# Editing a minibinder against a MoaD/ThiS family protein

The target, a MoaD/ThiS family protein from Eubacteriaceae: MICVKYKGELRNITGAEVENIECRNMKELLLLLRKKYGRKALKAMQRCHIVVNGKRADSNFKFKDRDEVVFIPVCCGG

The starting design, a 79-residue minibinder: GPSSQQERNKLLYDLMIEILYQEYEKKGLIKEYGSEEEMEADLAEYIKKHPEEFYKKHGKDLGSDYSKKDVIEAVKANQ

At the site, the target's helices present Lys27, Glu28, Leu31, Leu32, Arg34, Lys35, Arg39, Leu42, Lys43 and Gln46, and its loops add Arg24, Asn25, Ser59, Asn60 and Lys62. All structures and outcomes here are computed predictions, not experimental measurements.

Each trial edits the binder and is compared with the baseline, the best design so far. Edits are carried forward only when they improve on it.

## Trial 1: G63I

Gly63, in a binder loop, grazes target Lys27 and Asn60. True or false: G63I is predicted to favor binding.

Result: False; it is predicted to disfavor binding strongly, and no reliable complex emerges. The loop may need glycine's small size or backbone freedom.

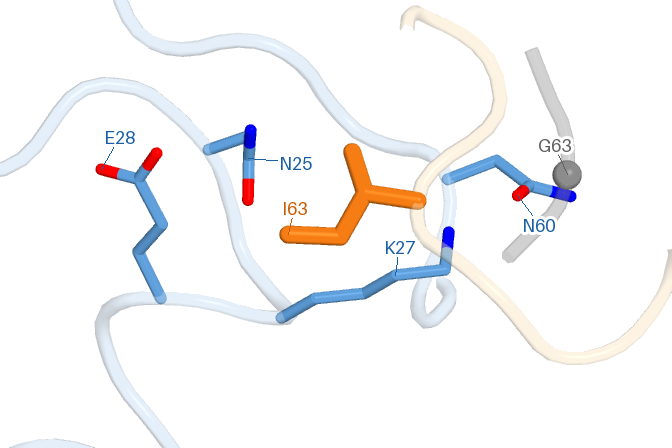
G63I overlaid on the earlier pose, with the old residue gray, the new one orange, and target Asn25, Lys27, Glu28 and Asn60 blue. In every panel, a dashed line is a polar contact in that particular model; the description keeps to bonds found in a majority of the models.

## Trial 2: L11I, E25D, G63Y, S64T

In binder helix 1, Leu11 rests against target Glu28 and Leu32, and Glu25 pairs with Lys43. Loop residues Gly63 and Ser64 skim the target around Asn60. Would these four edits tighten or loosen the modelled grip?

Result: Loosen it greatly, leaving the binder's placement uncertain. Losing Gly63 may again contribute, but no edit can be singled out.

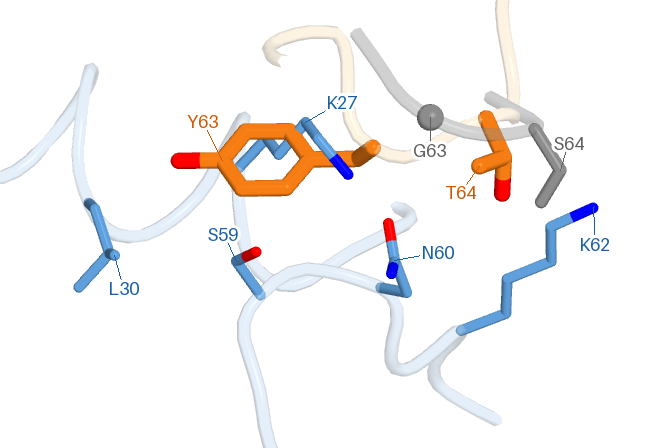
G63Y and S64T overlaid on the earlier pose, with target Lys27, Ser59, Asn60 and Lys62.

## Trial 3: Y21V

Tyr21, in binder helix 1, lies against target Arg39. Is the Y21V variant predicted to be a stronger binder than the baseline?

Result: No, far weaker, with no dependable pose. Valine probably cannot replace the broad surface that an aromatic ring offers arginine.

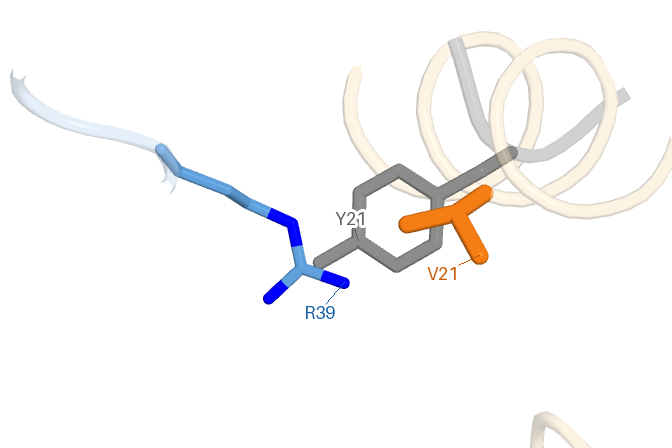
Y21V with target Arg39.

## Trial 4: D14L

Asp14, in binder helix 1, forms a salt bridge with target Lys35. Does D14L tend to improve or spoil predicted binding?

Result: It spoils it badly, and the binder finds no clear position. Leucine is similar in shape to aspartate but uncharged, which suggests that the charge pair matters.

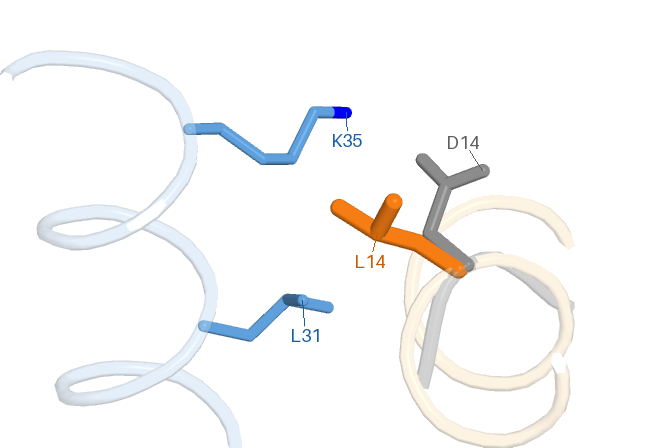
D14L overlaid on the earlier pose, with target Leu31 and Lys35.

## Trial 5: K10F

Lys10, in binder helix 1, has no lasting contact with the target. Is the K10F variant expected to hold on more tightly?

Result: Seemingly not; its predicted grip loosens sharply, and the complex becomes uncertain. The contacts do not explain this loss.

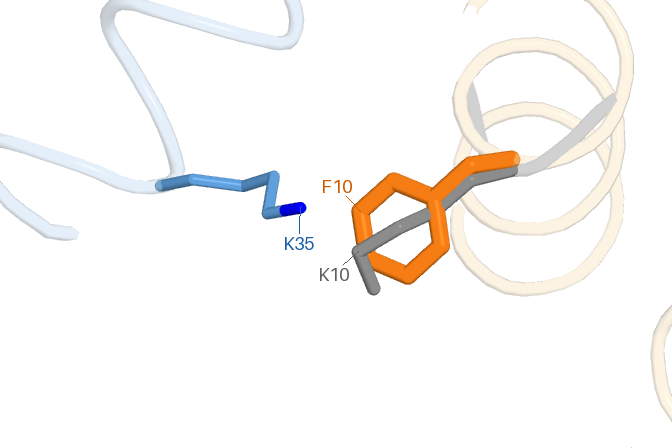
K10F overlaid on the earlier pose, with target Lys35.

## Trial 6: D65N

Asp65, in the binder loop, sits against target Asn25 and makes a salt bridge with Lys27. True or false: D65N is predicted to favor binding.

Result: False; predicted binding is much worse, with no trustworthy pose. Asparagine keeps nearly the same shape, so the missing negative charge is the likely cause.

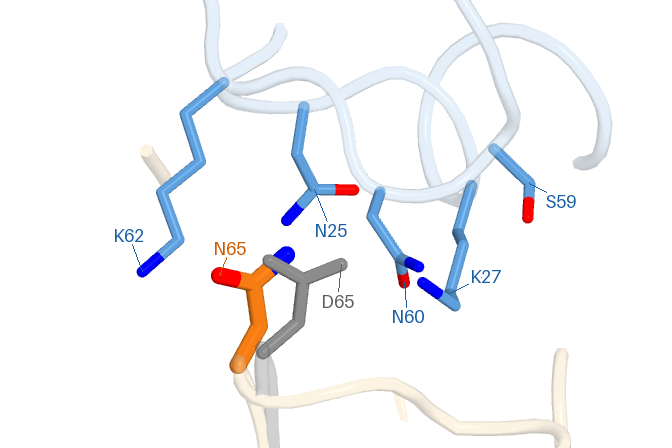
D65N overlaid on the earlier pose, with target Asn25, Lys27 and Lys62.

## Trial 7: D65F

The baseline still has Asp65 beside target Asn25 and Lys27. Would an aromatic ring there, through D65F, tighten or loosen the modelled grip?

Result: Loosen it severely, and no convincing complex forms. Both replacements remove the acid, and extra hydrophobic surface apparently does not compensate.

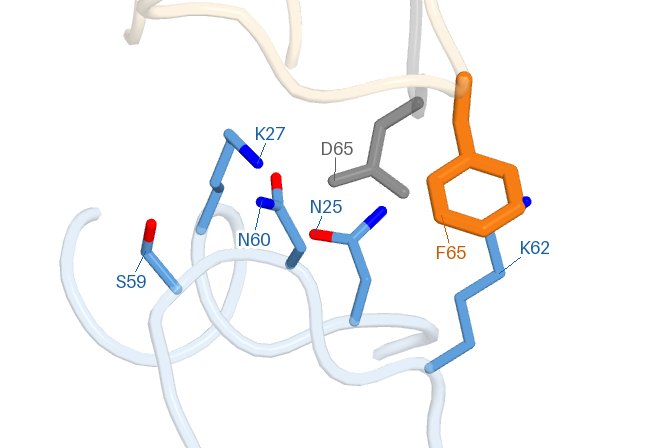
D65F overlaid on the earlier pose, with target Asn25, Lys27 and Lys62.

## Trial 8: E18W, Q22Y, L62Y, S64Y

Glu18, in binder helix 1, touches target Leu31 and pairs with Arg34 and Arg39. Binder Gln22 only brushes target Leu42 and Gln46, as Leu62 does target Lys27, and Ser64 target Asn60 and Lys62. Is the variant with four new aromatics predicted to be a stronger binder?

Result: No, far weaker, without a settled pose. Trading Glu18's salt bridges for bulk is a plausible cause, though the edits are not separated.

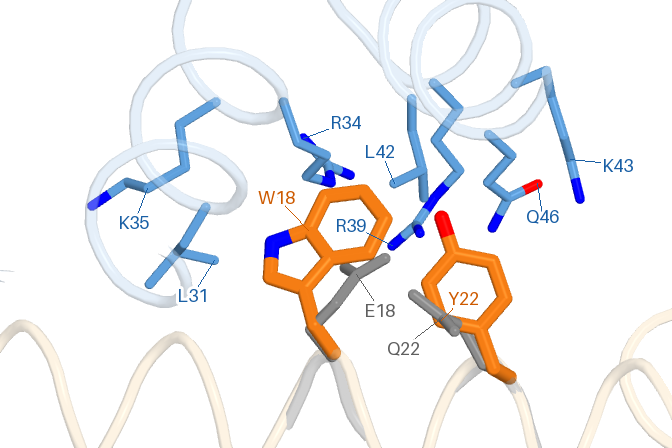
E18W and Q22Y overlaid on the earlier pose, with target Leu31, Arg34, Arg39, Leu42 and Gln46.

## Trial 9: D14E

Binder Asp14 pairs with target Lys35, and glutamate is one methylene longer. Does D14E tend to improve or spoil predicted binding?

Result: It improves it greatly, and this variant becomes the baseline. Glu14 keeps the salt bridge, while binder Ser64 gains a hydrogen bond to target Lys62. The longer acid may let this particular design settle differently without giving up the charge pair.

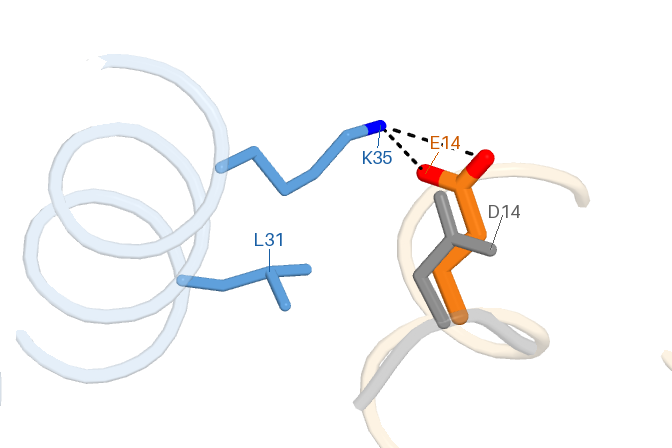
D14E with target Leu31 and Lys35.

## Trial 10: E18D, E25K, E36Y, G63D

Binder Glu18 pairs with target Arg34 and Arg39, Glu25 with target Lys43, and Glu36, in helix 2, with target Arg39. Gly63 lies at the interface's edge. Is this variant expected to hold on more tightly?

Result: Seemingly not; its predicted grip is far looser and its placement unclear. Shortening, reversing and removing acids that face basic residues could each hurt, as could replacing the glycine.

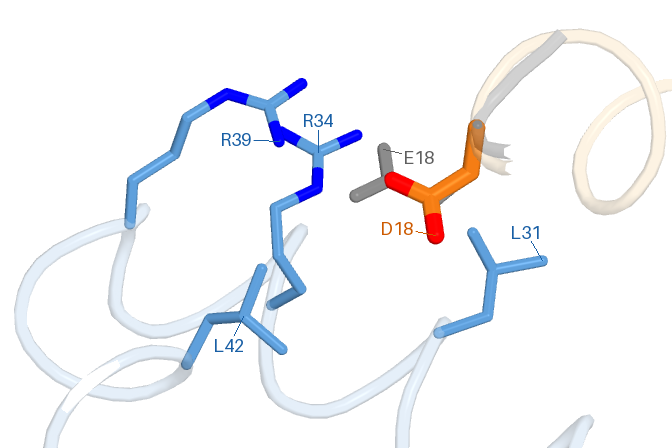
E18D overlaid on the earlier pose, with target Leu31, Arg34 and Arg39.

## Trial 11: Y21D

Binder Tyr21 leans on the positively charged target Arg39. True or false: placing an acid there with Y21D is predicted to favor binding.

Result: False; it is predicted to disfavor binding heavily. Asp21 does form salt bridges with target Arg34 and Arg39. Binder Glu25 also picks up target Arg39, Glu36 picks up target Arg34, and Leu62 gains a backbone hydrogen bond to target Lys27. However, binder Arg8, Glu14 and Glu18 lose their respective contacts with target Arg24, Lys35 and Arg39. The new pairs seem to come at the cost of a better arrangement. Together with Y21V, this suggests that the ring matters.

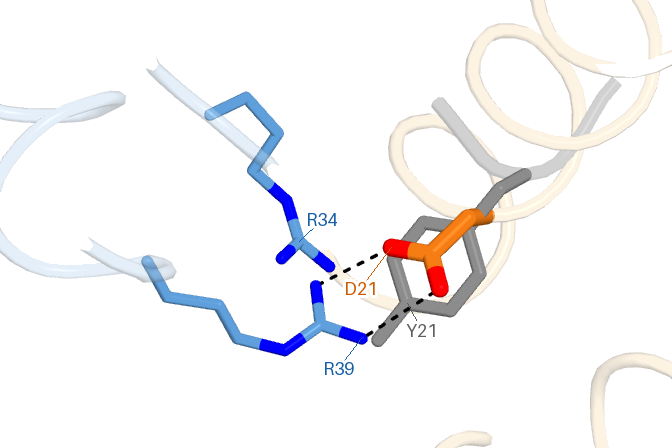
Y21D with target Arg34 and Arg39.

## Trial 12: R8H, E14G, Y21I, S64A

Arg8, in binder helix 1, lies against target Arg24 despite their like charges. Binder Glu14, Tyr21 and Ser64 engage target Lys35, Arg39 and Lys62, respectively. Would these edits tighten or loosen the modelled grip?

Result: Loosen it drastically, with no reliable pose. Any relief of repulsion is probably outweighed by losing an acid, a ring and a hydrogen-bonding serine together.

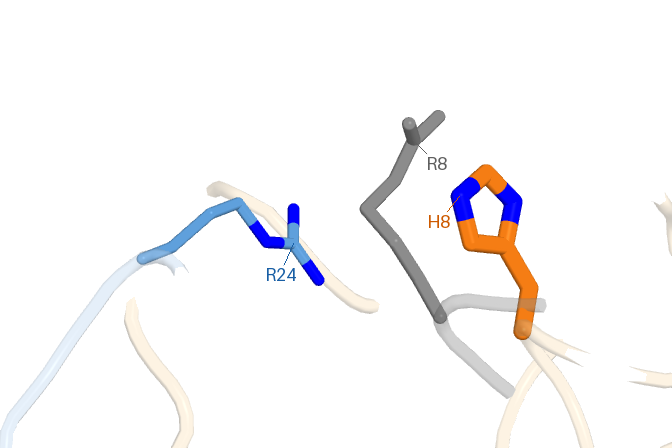
R8H with target Arg24.

## Trial 13: E18R

Binder Glu18 rests on target Leu31 and bridges Arg34 and Arg39. Is the E18R variant predicted to be a stronger binder than the baseline?

Result: No, far weaker, and the complex is poorly defined. Reversing the charge likely turns attraction to both arginines into repulsion.

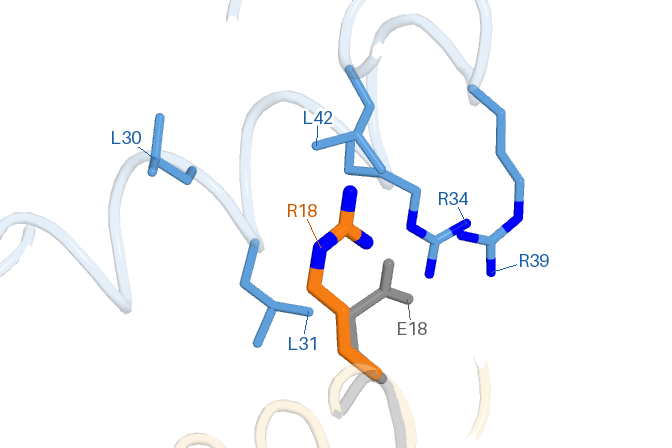
E18R overlaid on the earlier pose, with target Leu31, Arg34 and Arg39.

## Trial 14: L11N, L62D, D65A, Y66K

Binder Leu11 contacts target Glu28 and Leu31, and Leu62 grazes target Lys27. In the binder loop, Asp65 pairs with target Lys27 and Lys62, and Tyr66 hydrogen-bonds to target Glu28. Do these edits tend to improve or spoil predicted binding?

Result: They spoil it badly, leaving no credible pose. Losing Asp65 may be enough, judging by trials 6 and 7, but the other edits could contribute.

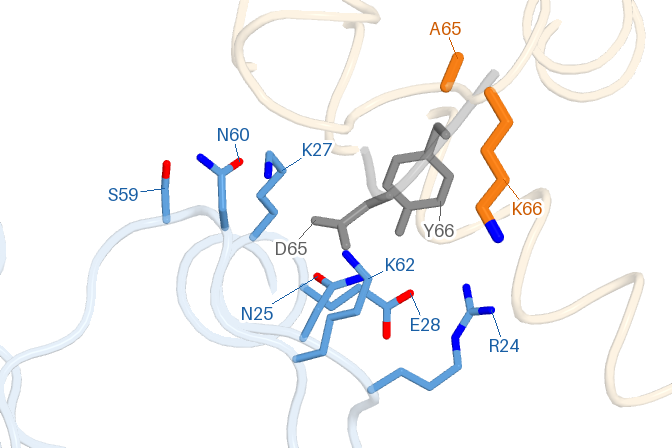
D65A and Y66K overlaid on the earlier pose, with target Asn25, Lys27, Glu28 and Lys62.

## Trial 15: E25L

Glu25, in binder helix 1, forms a salt bridge with target Lys43. Is the E25L variant expected to hold on more tightly?

Result: Seemingly not; its predicted grip loosens greatly, and its position is uncertain. Leucine suits helices well, so the lost charge pair is the likelier explanation.

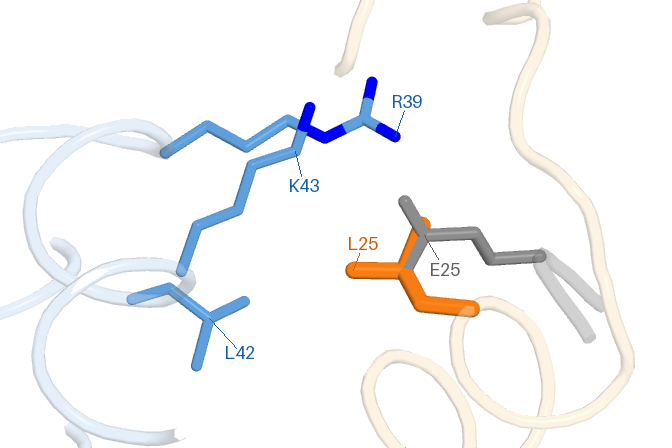
E25L with target Arg39, Leu42 and Lys43.

## Trial 16: E18D, Y21I, E25P, G63P

Binder Glu18, Tyr21 and Glu25 together engage target Arg34, Arg39 and Lys43, while Gly63 skims target Lys27 and Asn60. True or false: these edits are predicted to favor binding.

Result: False; predicted binding is far worse, with no dependable complex. Besides the altered contacts, the prolines may distort helix 1 and constrain the loop, though each edit's share is unknown.

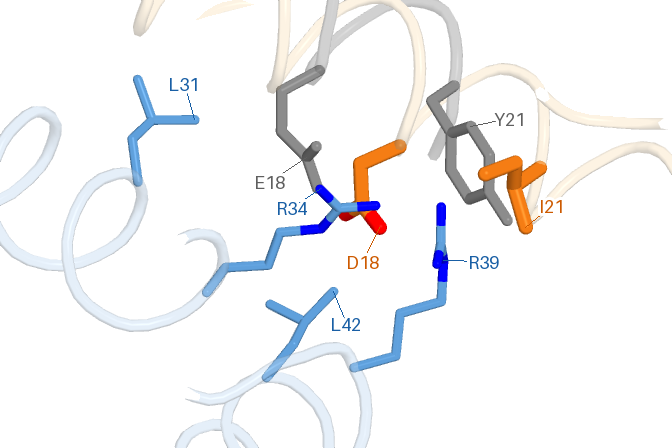
E18D and Y21I with target Leu31, Arg34, Arg39 and Leu42.

## Trial 17: D61Y

Asp61, in binder helix 3, makes only glancing contact with target Lys27. Would D61Y tighten or loosen the modelled grip?

Result: Tighten it, and D61Y joins D14E in the baseline. Tyr61 also hardly reaches target Lys27, so the contacts do not account for the gain.

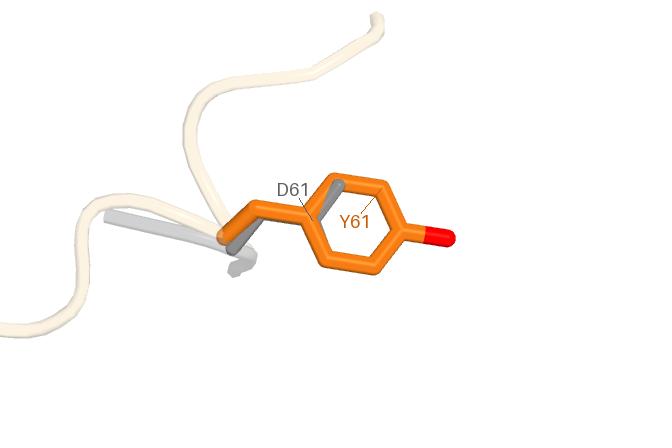
D61Y, with no target residue near enough to be drawn.

## Trial 18: E14D, E32K, H50N, K68R

Binder Glu14 lies against target Lys35 and pairs with it. Binder Glu32 and His50, in loops, and Lys68, in helix 4, have no persistent target contact. Is this variant predicted to be a stronger binder than the baseline?

Result: Yes, stronger, and all four edits are kept. The restored Asp14 retains the salt bridge and touches target Leu31, while the other three still make no steady contact. No single edit can take the credit. Both acids appear workable at position 14, so charge probably matters more consistently than length.

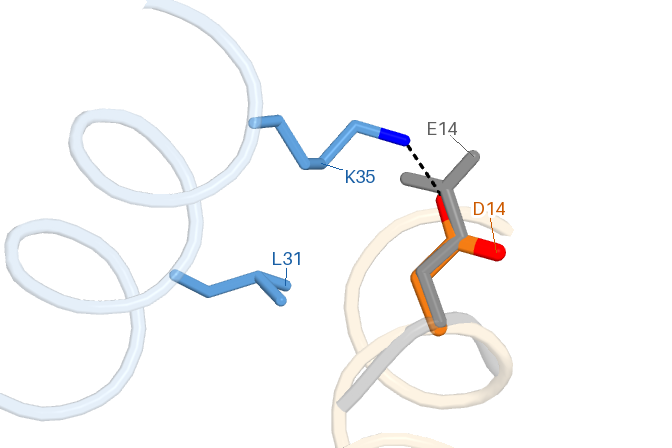
E14D with target Leu31 and Lys35.

## The final design

The overall best is the variant from trial 18: GPSSQQERNKLLYDLMIEILYQEYEKKGLIKKYGSEEEMEADLAEYIKKNPEEFYKKHGKYLGSDYSRKDVIEAVKANQ

It differs from the start by E32K, H50N, D61Y and K68R. It is predicted to bind far better than the starting design, with a confidently modelled interface, although none of these four residues makes substantial target contact.

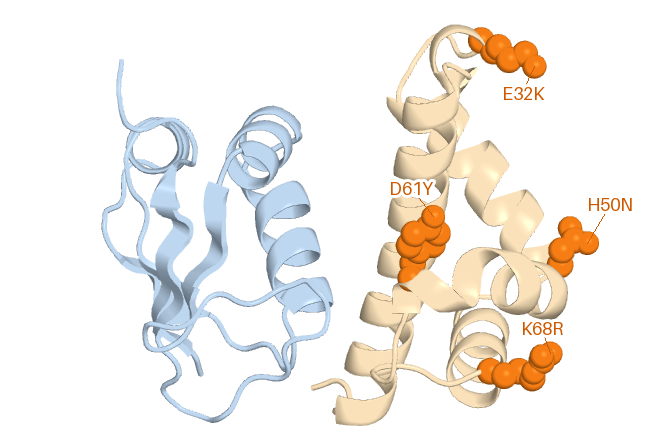
The final complex, with the target pale blue, the binder pale orange, and side chains that differ from the start as orange spheres.

## What this target wants from a binder

The predictions favor acids matched to the target's basic residues. On binder helix 1, that means aspartate or glutamate at position 14 for target Lys35, Glu18 for target Arg34 and Arg39, and Glu25 for target Lys43. In the loop, it means Asp65 for target Lys27 and Lys62. Single edits support the need for each of these acids. They also favor tyrosine at position 21, against target Arg39, and glycine over isoleucine at position 63.

Other contacts in the final model are not tested individually. Binder Leu11 and Leu15 provide nonpolar surface for target Leu32 and Lys27, and Arg8 lies against target Arg24. Binder Glu36 and Glu40 pair with target Arg39, while Ser64 and Tyr66 hydrogen-bond to target Lys62 and Glu28, respectively.

The predictions disfavor neutralizing or reversing the interface acids, and replacing Tyr21 even with an acid that makes new salt bridges. They favor preserving this core while varying the positions around it, with care: K10F shows that a residue without steady target contact can still matter greatly.